# Mutating a minibinder against an archaeal SHSP domain

The target is an SHSP domain-containing protein from Archaea.

Target sequence: MAKTTKSELPEVLPEVCVNHDKEKYHIEIELPGVKKEDIDLEVGEDSLCIRAPREDAVYTACYSLAHSVDTGDVSARFDNGLLTVKAAFKHPIRVGVKIPIE

Starting binder: GKVYVERIILRLPSGETVTFTIEVRVRPDGSVTVRVIAEANGETYEETRTFPDGDAEVRVVVPPNIEATVRITEIDEDGNITDMRIRIRRLPQ

Predicted structure:
């Protein structure tokens, strides 16, 4: 009898897109065949780690990111095999304002 | 000109790491040079290209078949990059 556990399923890299604007990361992670309740997503101040099992494999990856994240302002949505993560910067990029001279 | 630097360190399921460093230089004439450096297993891979405006795309592939594609789609009036997308995937064999 073959010894197989969840930890012994092949681990595969999901496709990830990292984008951001001046205020937040917008990260998309492709997880076809995964059930939402089985997704383990952890977002730290400088990192994002994903683990998500499917029937015959486990998606797994960790990324260290250059812009620090406010971990109190992170949201994630999973729909149709796509995990979308929005993570606000701890220090948003400033937007200048024009000052009238009197 | 302005210089933007982005760094992403990917830890693969194998435990190996790939470090991506993205350097973008925006010149006063609006041209953009994108340099993408990938480092894995002590080896370095680089693609550098210059584009006439802020519509730019550079692609690098590093063993074991990891592709990073950097796409710039928005640069503001002051030469700041405000929209840059980095796609990381393992290429099919």
């Amino acid at each position: 009898m073959a010894k197989t556990t969840k930890s012994e399923l092949p681990e595969v890299l999901p496709e990830v897109c990292v984008n951001h604007d001046k205020e937040k990361y917008h990260i998309e992670i492709e997880l076809p065949g995964v059930k939402k309740e089985d997704i383990d997503l952890e977002v730290g101040e400088d990192s994002l780690c994903i683990r998500a099992p499917r029937e015959d494999a486990v998606y797994t990856a960790c990324y260290s990111l250059a812009h620090s994240v406010d971990t109190g302002d992170v949201s994630a949505r999973f729909d149709n095999g796509l995990l979308t993560v929005k993570a606000a910067f701890k220090h948003p990029i400033r937007v200048g304002v024009k000052i009238p001279i009197e | 000109g302005k210089v933007y630097v982005e760094r992403i360190i990917l830890r693969l399921p194998s435990g190996e790491t790939v470090t991506f460093t993205i350097e973008v230089r925006v010149r006063p004439d609006g041209s953009v040079t994108v340099r993408v450096i990938a480092e894995a297993n002590g080896e370095t891979y680089e693609e550098t290209r210059t584009f006439p405006d802020g519509d730019a795309e550079v692609r690098v592939v590093v063993p074991p078949n990891i592709e990073a594609t950097v796409r710039i789609t928005e640069i503001d009036e002051d030469g700041n990059i405000t929209d840059m997308r980095i796609r990381i995937r393992r290429l099919p064999q």

All structures and binding outcomes here are computed predictions, with no affinity measurements behind them.

## Candidate 1: T82→E

What does a negative charge on binder strand 7, T82→E, do?

Prediction: Binding is predicted to strengthen, and this candidate becomes the current lead. T82 only grazes target H20, D21 and K22, and the glutamate has no lasting partner, so the contacts do not explain the gain.

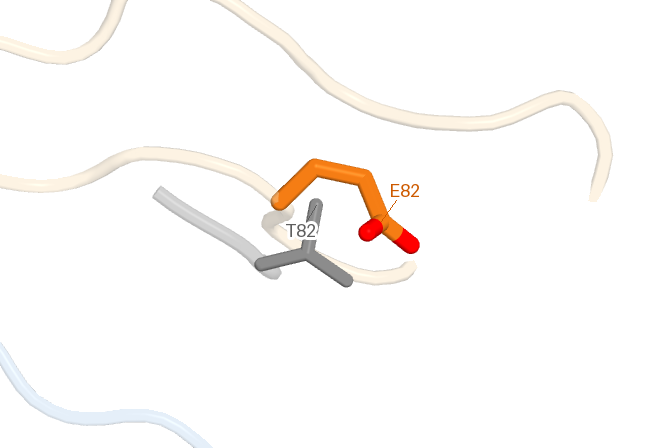
T82→E, with the old binder overlaid on the new pose, the old side chain gray and the new one orange; target residues, otherwise blue, are too distant to appear. Dashes in these pictures mark polar contacts in a single prediction; the discussion ignores those that don't recur across predictions.

## Candidate 2: E6→Q/L12→R

How does binder strand 1 respond to E6→Q/L12→R?

Prediction: Predicted binding is much weaker, and neither mutation is kept. E6 hydrogen-bonds to target H20, which neutral glutamine merely brushes. L12 rests against target L13, a hydrophobic contact that arginine does not maintain. Binder D83 also loses its hydrogen bond to target N19, and binder R90 leaves target L13. Either mutation could be responsible.

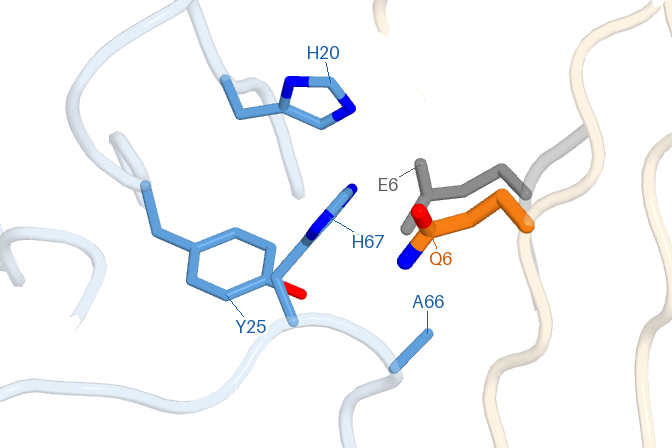
E6→Q beside target H20, Y25, A66 and H67.

## Candidate 3: I66→V/I86→A

What if I66→V/I86→A shortens side chains on binder strands 6 and 7?

Prediction: The candidate ranks lower, so the current lead stays. Position 66 loses a faint contact with target L13, while position 86 keeps its backbone hydrogen bond to target V18. Binder P13 gains packing on target V12 and L13, but binder D83, R85 and R90 lose their respective links to target N19, E28 and L13. The smaller side chains may shift how the binder sits.

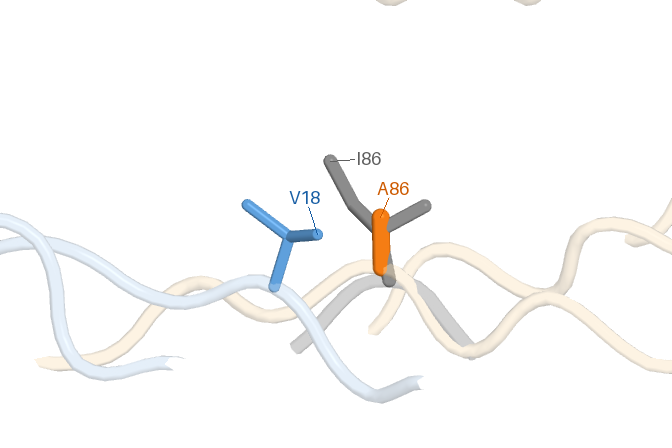
I86→A with target V18.

## Candidate 4: E6→L

How does a hydrophobic residue on binder strand 1, E6→L, fare?

Prediction: The predicted effect is strongly negative, and the mutation is dropped. Leucine's side chain cannot reproduce the hydrogen bond from E6 to target H20, and the binder can no longer be placed reliably on the target.

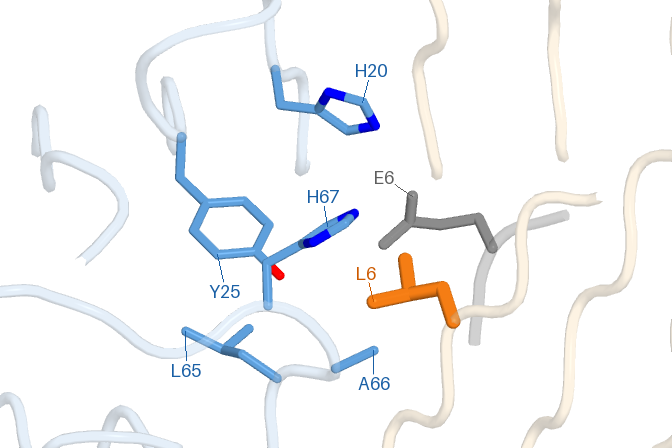
E6→L among target H20, Y25, L65, A66 and H67.

## Candidate 5: I88→V

Does removing one carbon on binder strand 7, I88→V, change anything?

Prediction: Predicted binding is about the same, and I88 stays. Both residues form a backbone hydrogen bond with target V16 and lie against target Y63, suggesting that either branched hydrophobic side chain fits.

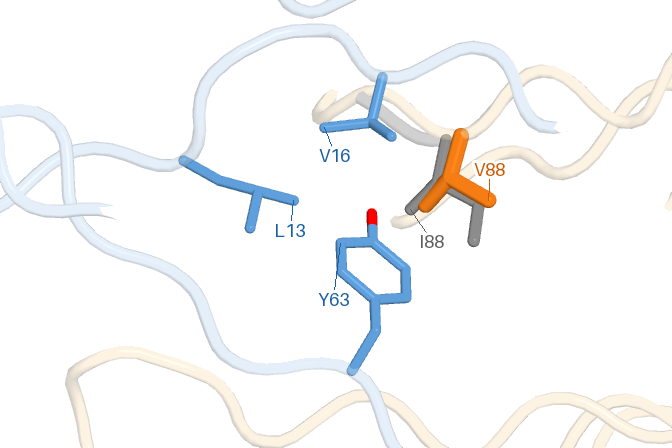
I88→V with target L13, V16 and Y63.

## Candidate 6: P13→G

What follows when P13→G makes a binder loop more flexible?

Prediction: The ranking hardly moves, and the current lead keeps P13. Proline sits against target E11 and T60, whereas glycine only skims them, so this packing appears to contribute little.

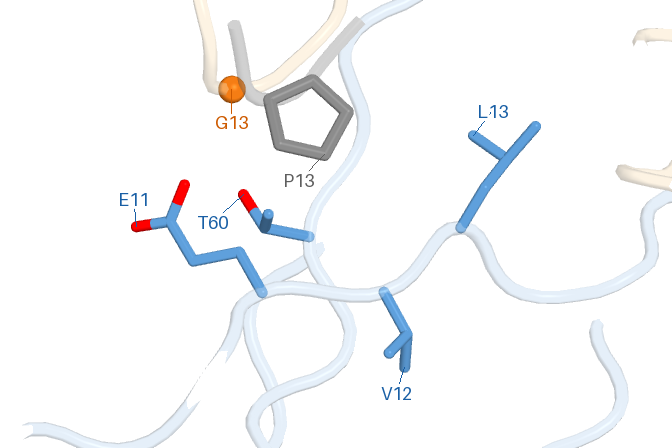
P13→G near target E11, V12, L13 and T60.

## Candidate 7: E6→F

What does an aromatic ring on binder strand 1, E6→F, bring?

Prediction: It is predicted to weaken binding greatly and is not kept. Phenylalanine has no polar side-chain group to take over the hydrogen bond to target H20, and no dependable bound arrangement emerges.

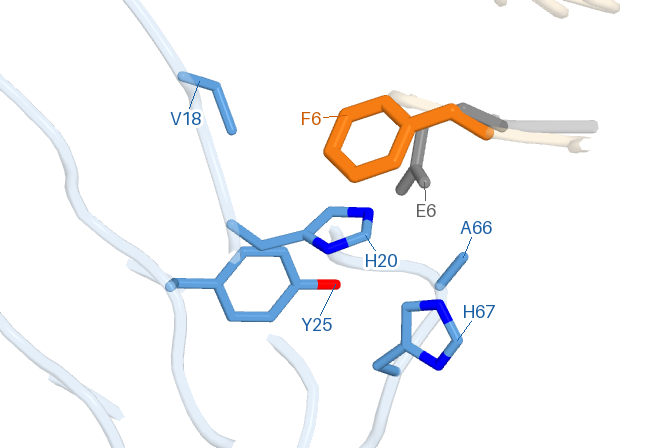
E6→F with target V18, H20, Y25, A66 and H67.

## Candidate 8: L10→K

How does L10→K, a positive charge on binder strand 1, compare with the current lead?

Prediction: It ranks far lower, so L10 stays. Leucine nestles against target L13 and Y63, while with lysine the binder's placement becomes uncertain. The cost of burying a charge in a hydrophobic patch is a likely cause.

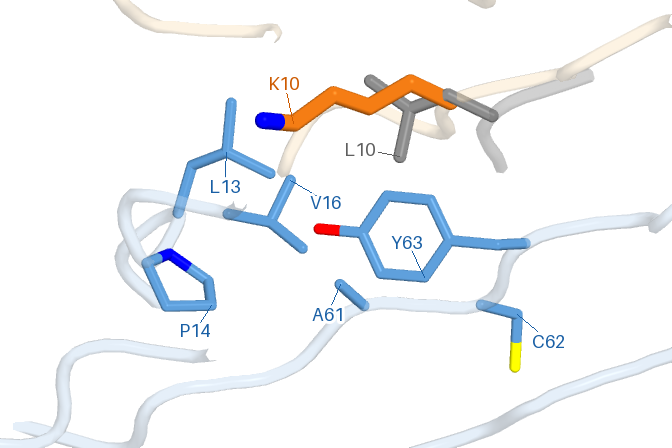
L10→K with target L13, P14, V16, A61, C62 and Y63.

## Candidate 9: E6→Y

What about a ring bearing a hydroxyl group, E6→Y, on binder strand 1?

Prediction: Predicted binding is far weaker, and E6 is retained. Tyrosine leans on target H20 but does not keep glutamate's hydrogen bond. Binder I8 also loses its packing against target V18 and Y63, and binder I88 against Y63. The bulky ring may disturb the fit of both strands.

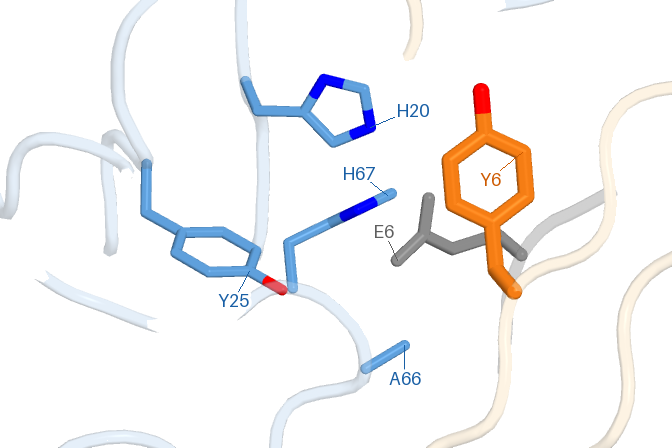
E6→Y beside target H20, Y25, A66 and H67.

## Candidate 10: I9→Y/R85→K

Where does I9→Y/R85→K, on binder strands 1 and 7, rank?

Prediction: It ranks much lower than the current lead and is set aside. Tyrosine preserves the backbone hydrogen bond and packing of I9 with target S64. Lysine still meets target C17 but lacks arginine's packing on target N19 and salt bridge to target E28. Binder P13 gains contact with target V12, and binder R90 loses target L13. Arginine's longer reach may matter, although the paired mutations leave the cause open.

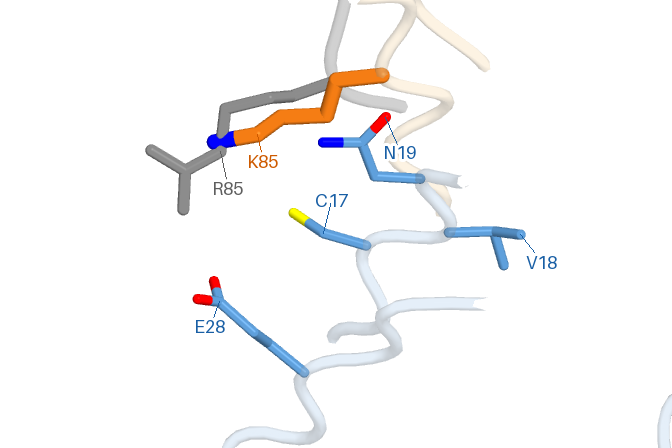
R85→K with target C17, V18, N19 and E28.

## Candidate 11: E6→R/R89→F

What happens when E6→R/R89→F reverses a charge on binder strand 1 and removes one from strand 7?

Prediction: The pair has a large negative predicted effect and is discarded. In the current lead, E6 hydrogen-bonds to target H20 and R89 lies against target E15. The mutant complex is too uncertain to assign new contacts, and the two effects cannot be separated.

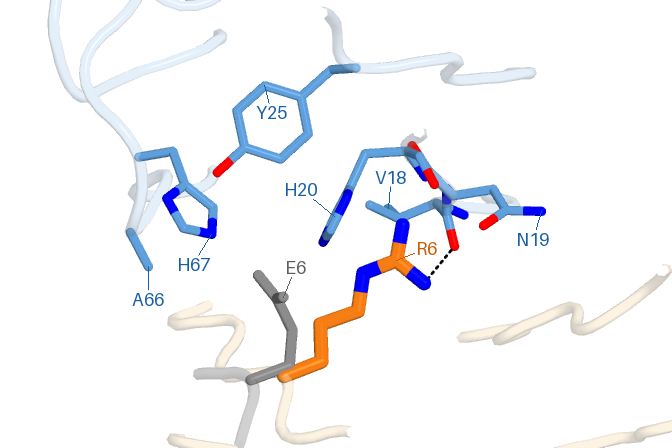
E6→R among target V18, N19, H20, Y25, A66 and H67.

## Candidate 12: E6→W

How does binder strand 1 take a tryptophan, E6→W?

Prediction: Binding is predicted to weaken sharply, leaving the current lead in place. E6 and its hydrogen bond to target H20 give way to a binder with no well-defined position. Together with the other replacements here, this suggests a need for glutamate's charged, hydrogen-bond-accepting carboxylate.

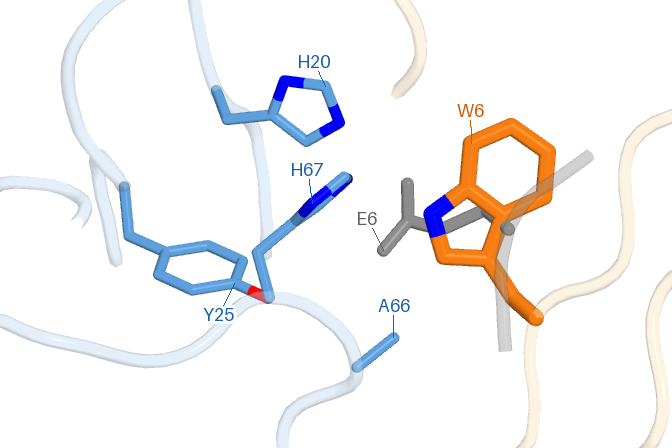
E6→W with target H20, Y25, A66 and H67.

## Candidate 13: I81→V/R90→Q

What comes of I81→V/R90→Q, in a binder loop and on strand 7?

Prediction: Predicted binding is stronger, and both mutations join T82→E in the current lead. Neither residue at position 81 has a persistent target contact. Glutamine rests on target L13 as arginine does, while binder I88 loses its packing on target Y63. A neutral side chain might suit the nonpolar L13 better, but the contacts show no clear cause, and neither mutation is tested alone.

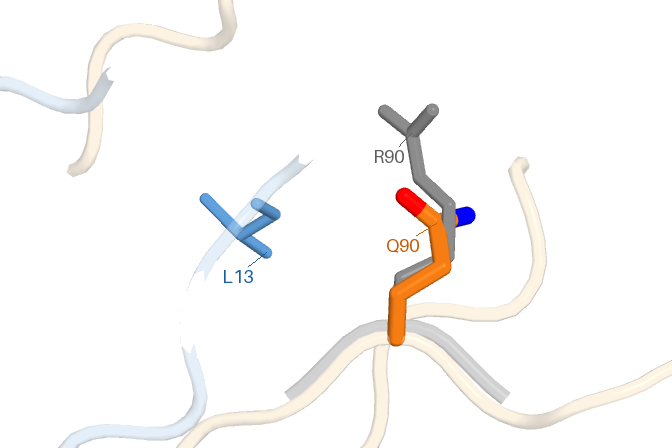
R90→Q beside target L13.

## Candidate 14: V32→L

Does a larger side chain on binder strand 3, V32→L, make a difference?

Prediction: The predicted effect is roughly neutral, and V32 stays. Consistent with that, neither valine nor leucine holds a contact with the target.

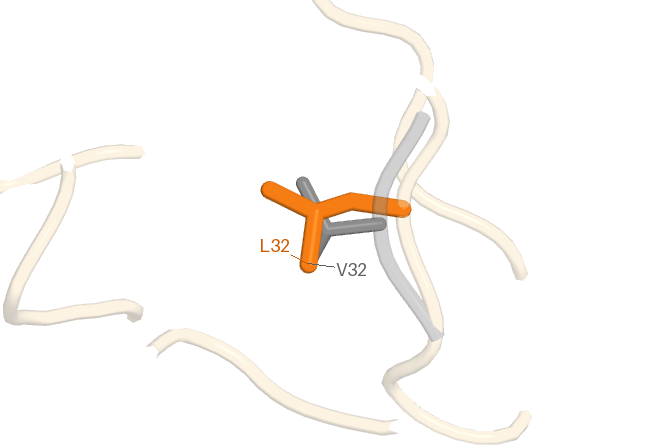
V32→L, with no target residue near enough to show.

## Candidate 15: Y4→N

What if Y4→N trades a ring for a small amide on binder strand 1?

Prediction: The candidate ranks about level, and Y4 is retained. Although Y4 hydrogen-bonds to target H20 in the starting design, it has no stable target partner in the current lead, and asparagine finds none. Binder I88 regains its packing on target Y63 without evident benefit.

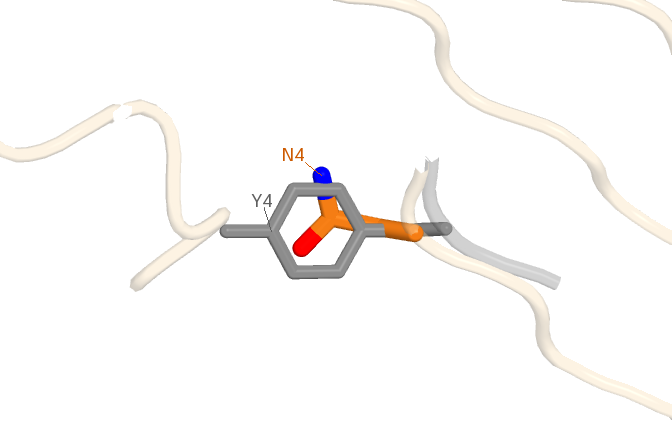
Y4→N, with no target residue within drawing distance.

## Candidate 16: E82→Y/M84→Y

How do two tyrosines on binder strand 7, E82→Y/M84→Y, fare?

Prediction: They are predicted to weaken binding and are not adopted. Position 82 goes from grazing target K22 to packing against it. M84 lightly touches target V18 and N19, whereas Y84 presses on target H20 and hydrogen-bonds to it. Meanwhile, binder D83 loses its hydrogen bond to target N19. That loss, or the removal of a negative charge near K22, may outweigh the added contacts.

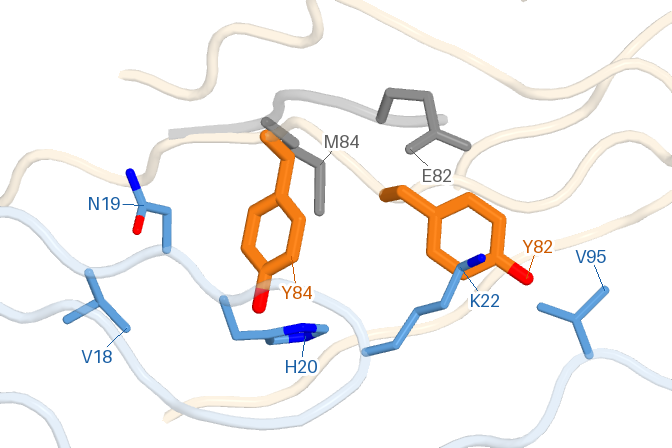
E82→Y/M84→Y with target V18, N19, H20, K22 and V95.

## The final design: I81→V/T82→E/R90→Q

Candidate 13 is the best overall. It ranks far higher than the starting binder, and its interface is predicted with confidence.

Final sequence: GKVYVERIILRLPSGETVTFTIEVRVRPDGSVTVRVIAEANGETYEETRTFPDGDAEVRVVVPPNIEATVRITEIDEDGNVEDMRIRIRQLPQ

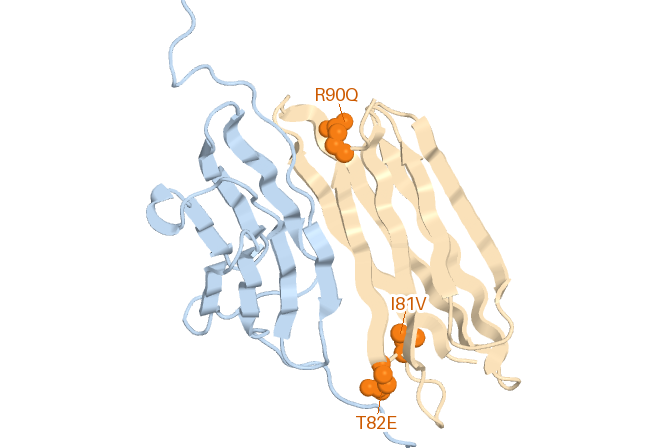
The whole final complex, with the target pale blue, the binder pale orange and the side chains of I81→V/T82→E/R90→Q as orange spheres.

## What this target wants from a binder

The predictions favor two binder strands that pair with target strands through backbone hydrogen bonds. On strand 1, I9 and R11 pair with target S64 and C62. On strand 7, I86 and I88 pair with target V18 and V16.

The clearest side-chain preference is glutamate at binder position 6, which hydrogen-bonds to target H20 and H67 in the final model. Further along that strand, hydrophobic I8, L10 and L12 cover the patch formed by target L13, V18 and Y63. On strand 7, the favored design keeps D83 hydrogen-bonded to target N19 and R85 against target C17 and N19. It also carries E82 and the V81 and Q90 pair, whose predicted benefits the contacts leave unexplained. Binder positions 4, 13, 32 and 88 tolerate the one replacement tried at each.

The predictions argue against leucine or aromatic residues at binder position 6 and lysine at position 10. They also suggest caution with mutations that disturb binder D83 or R85, even when new contacts appear elsewhere.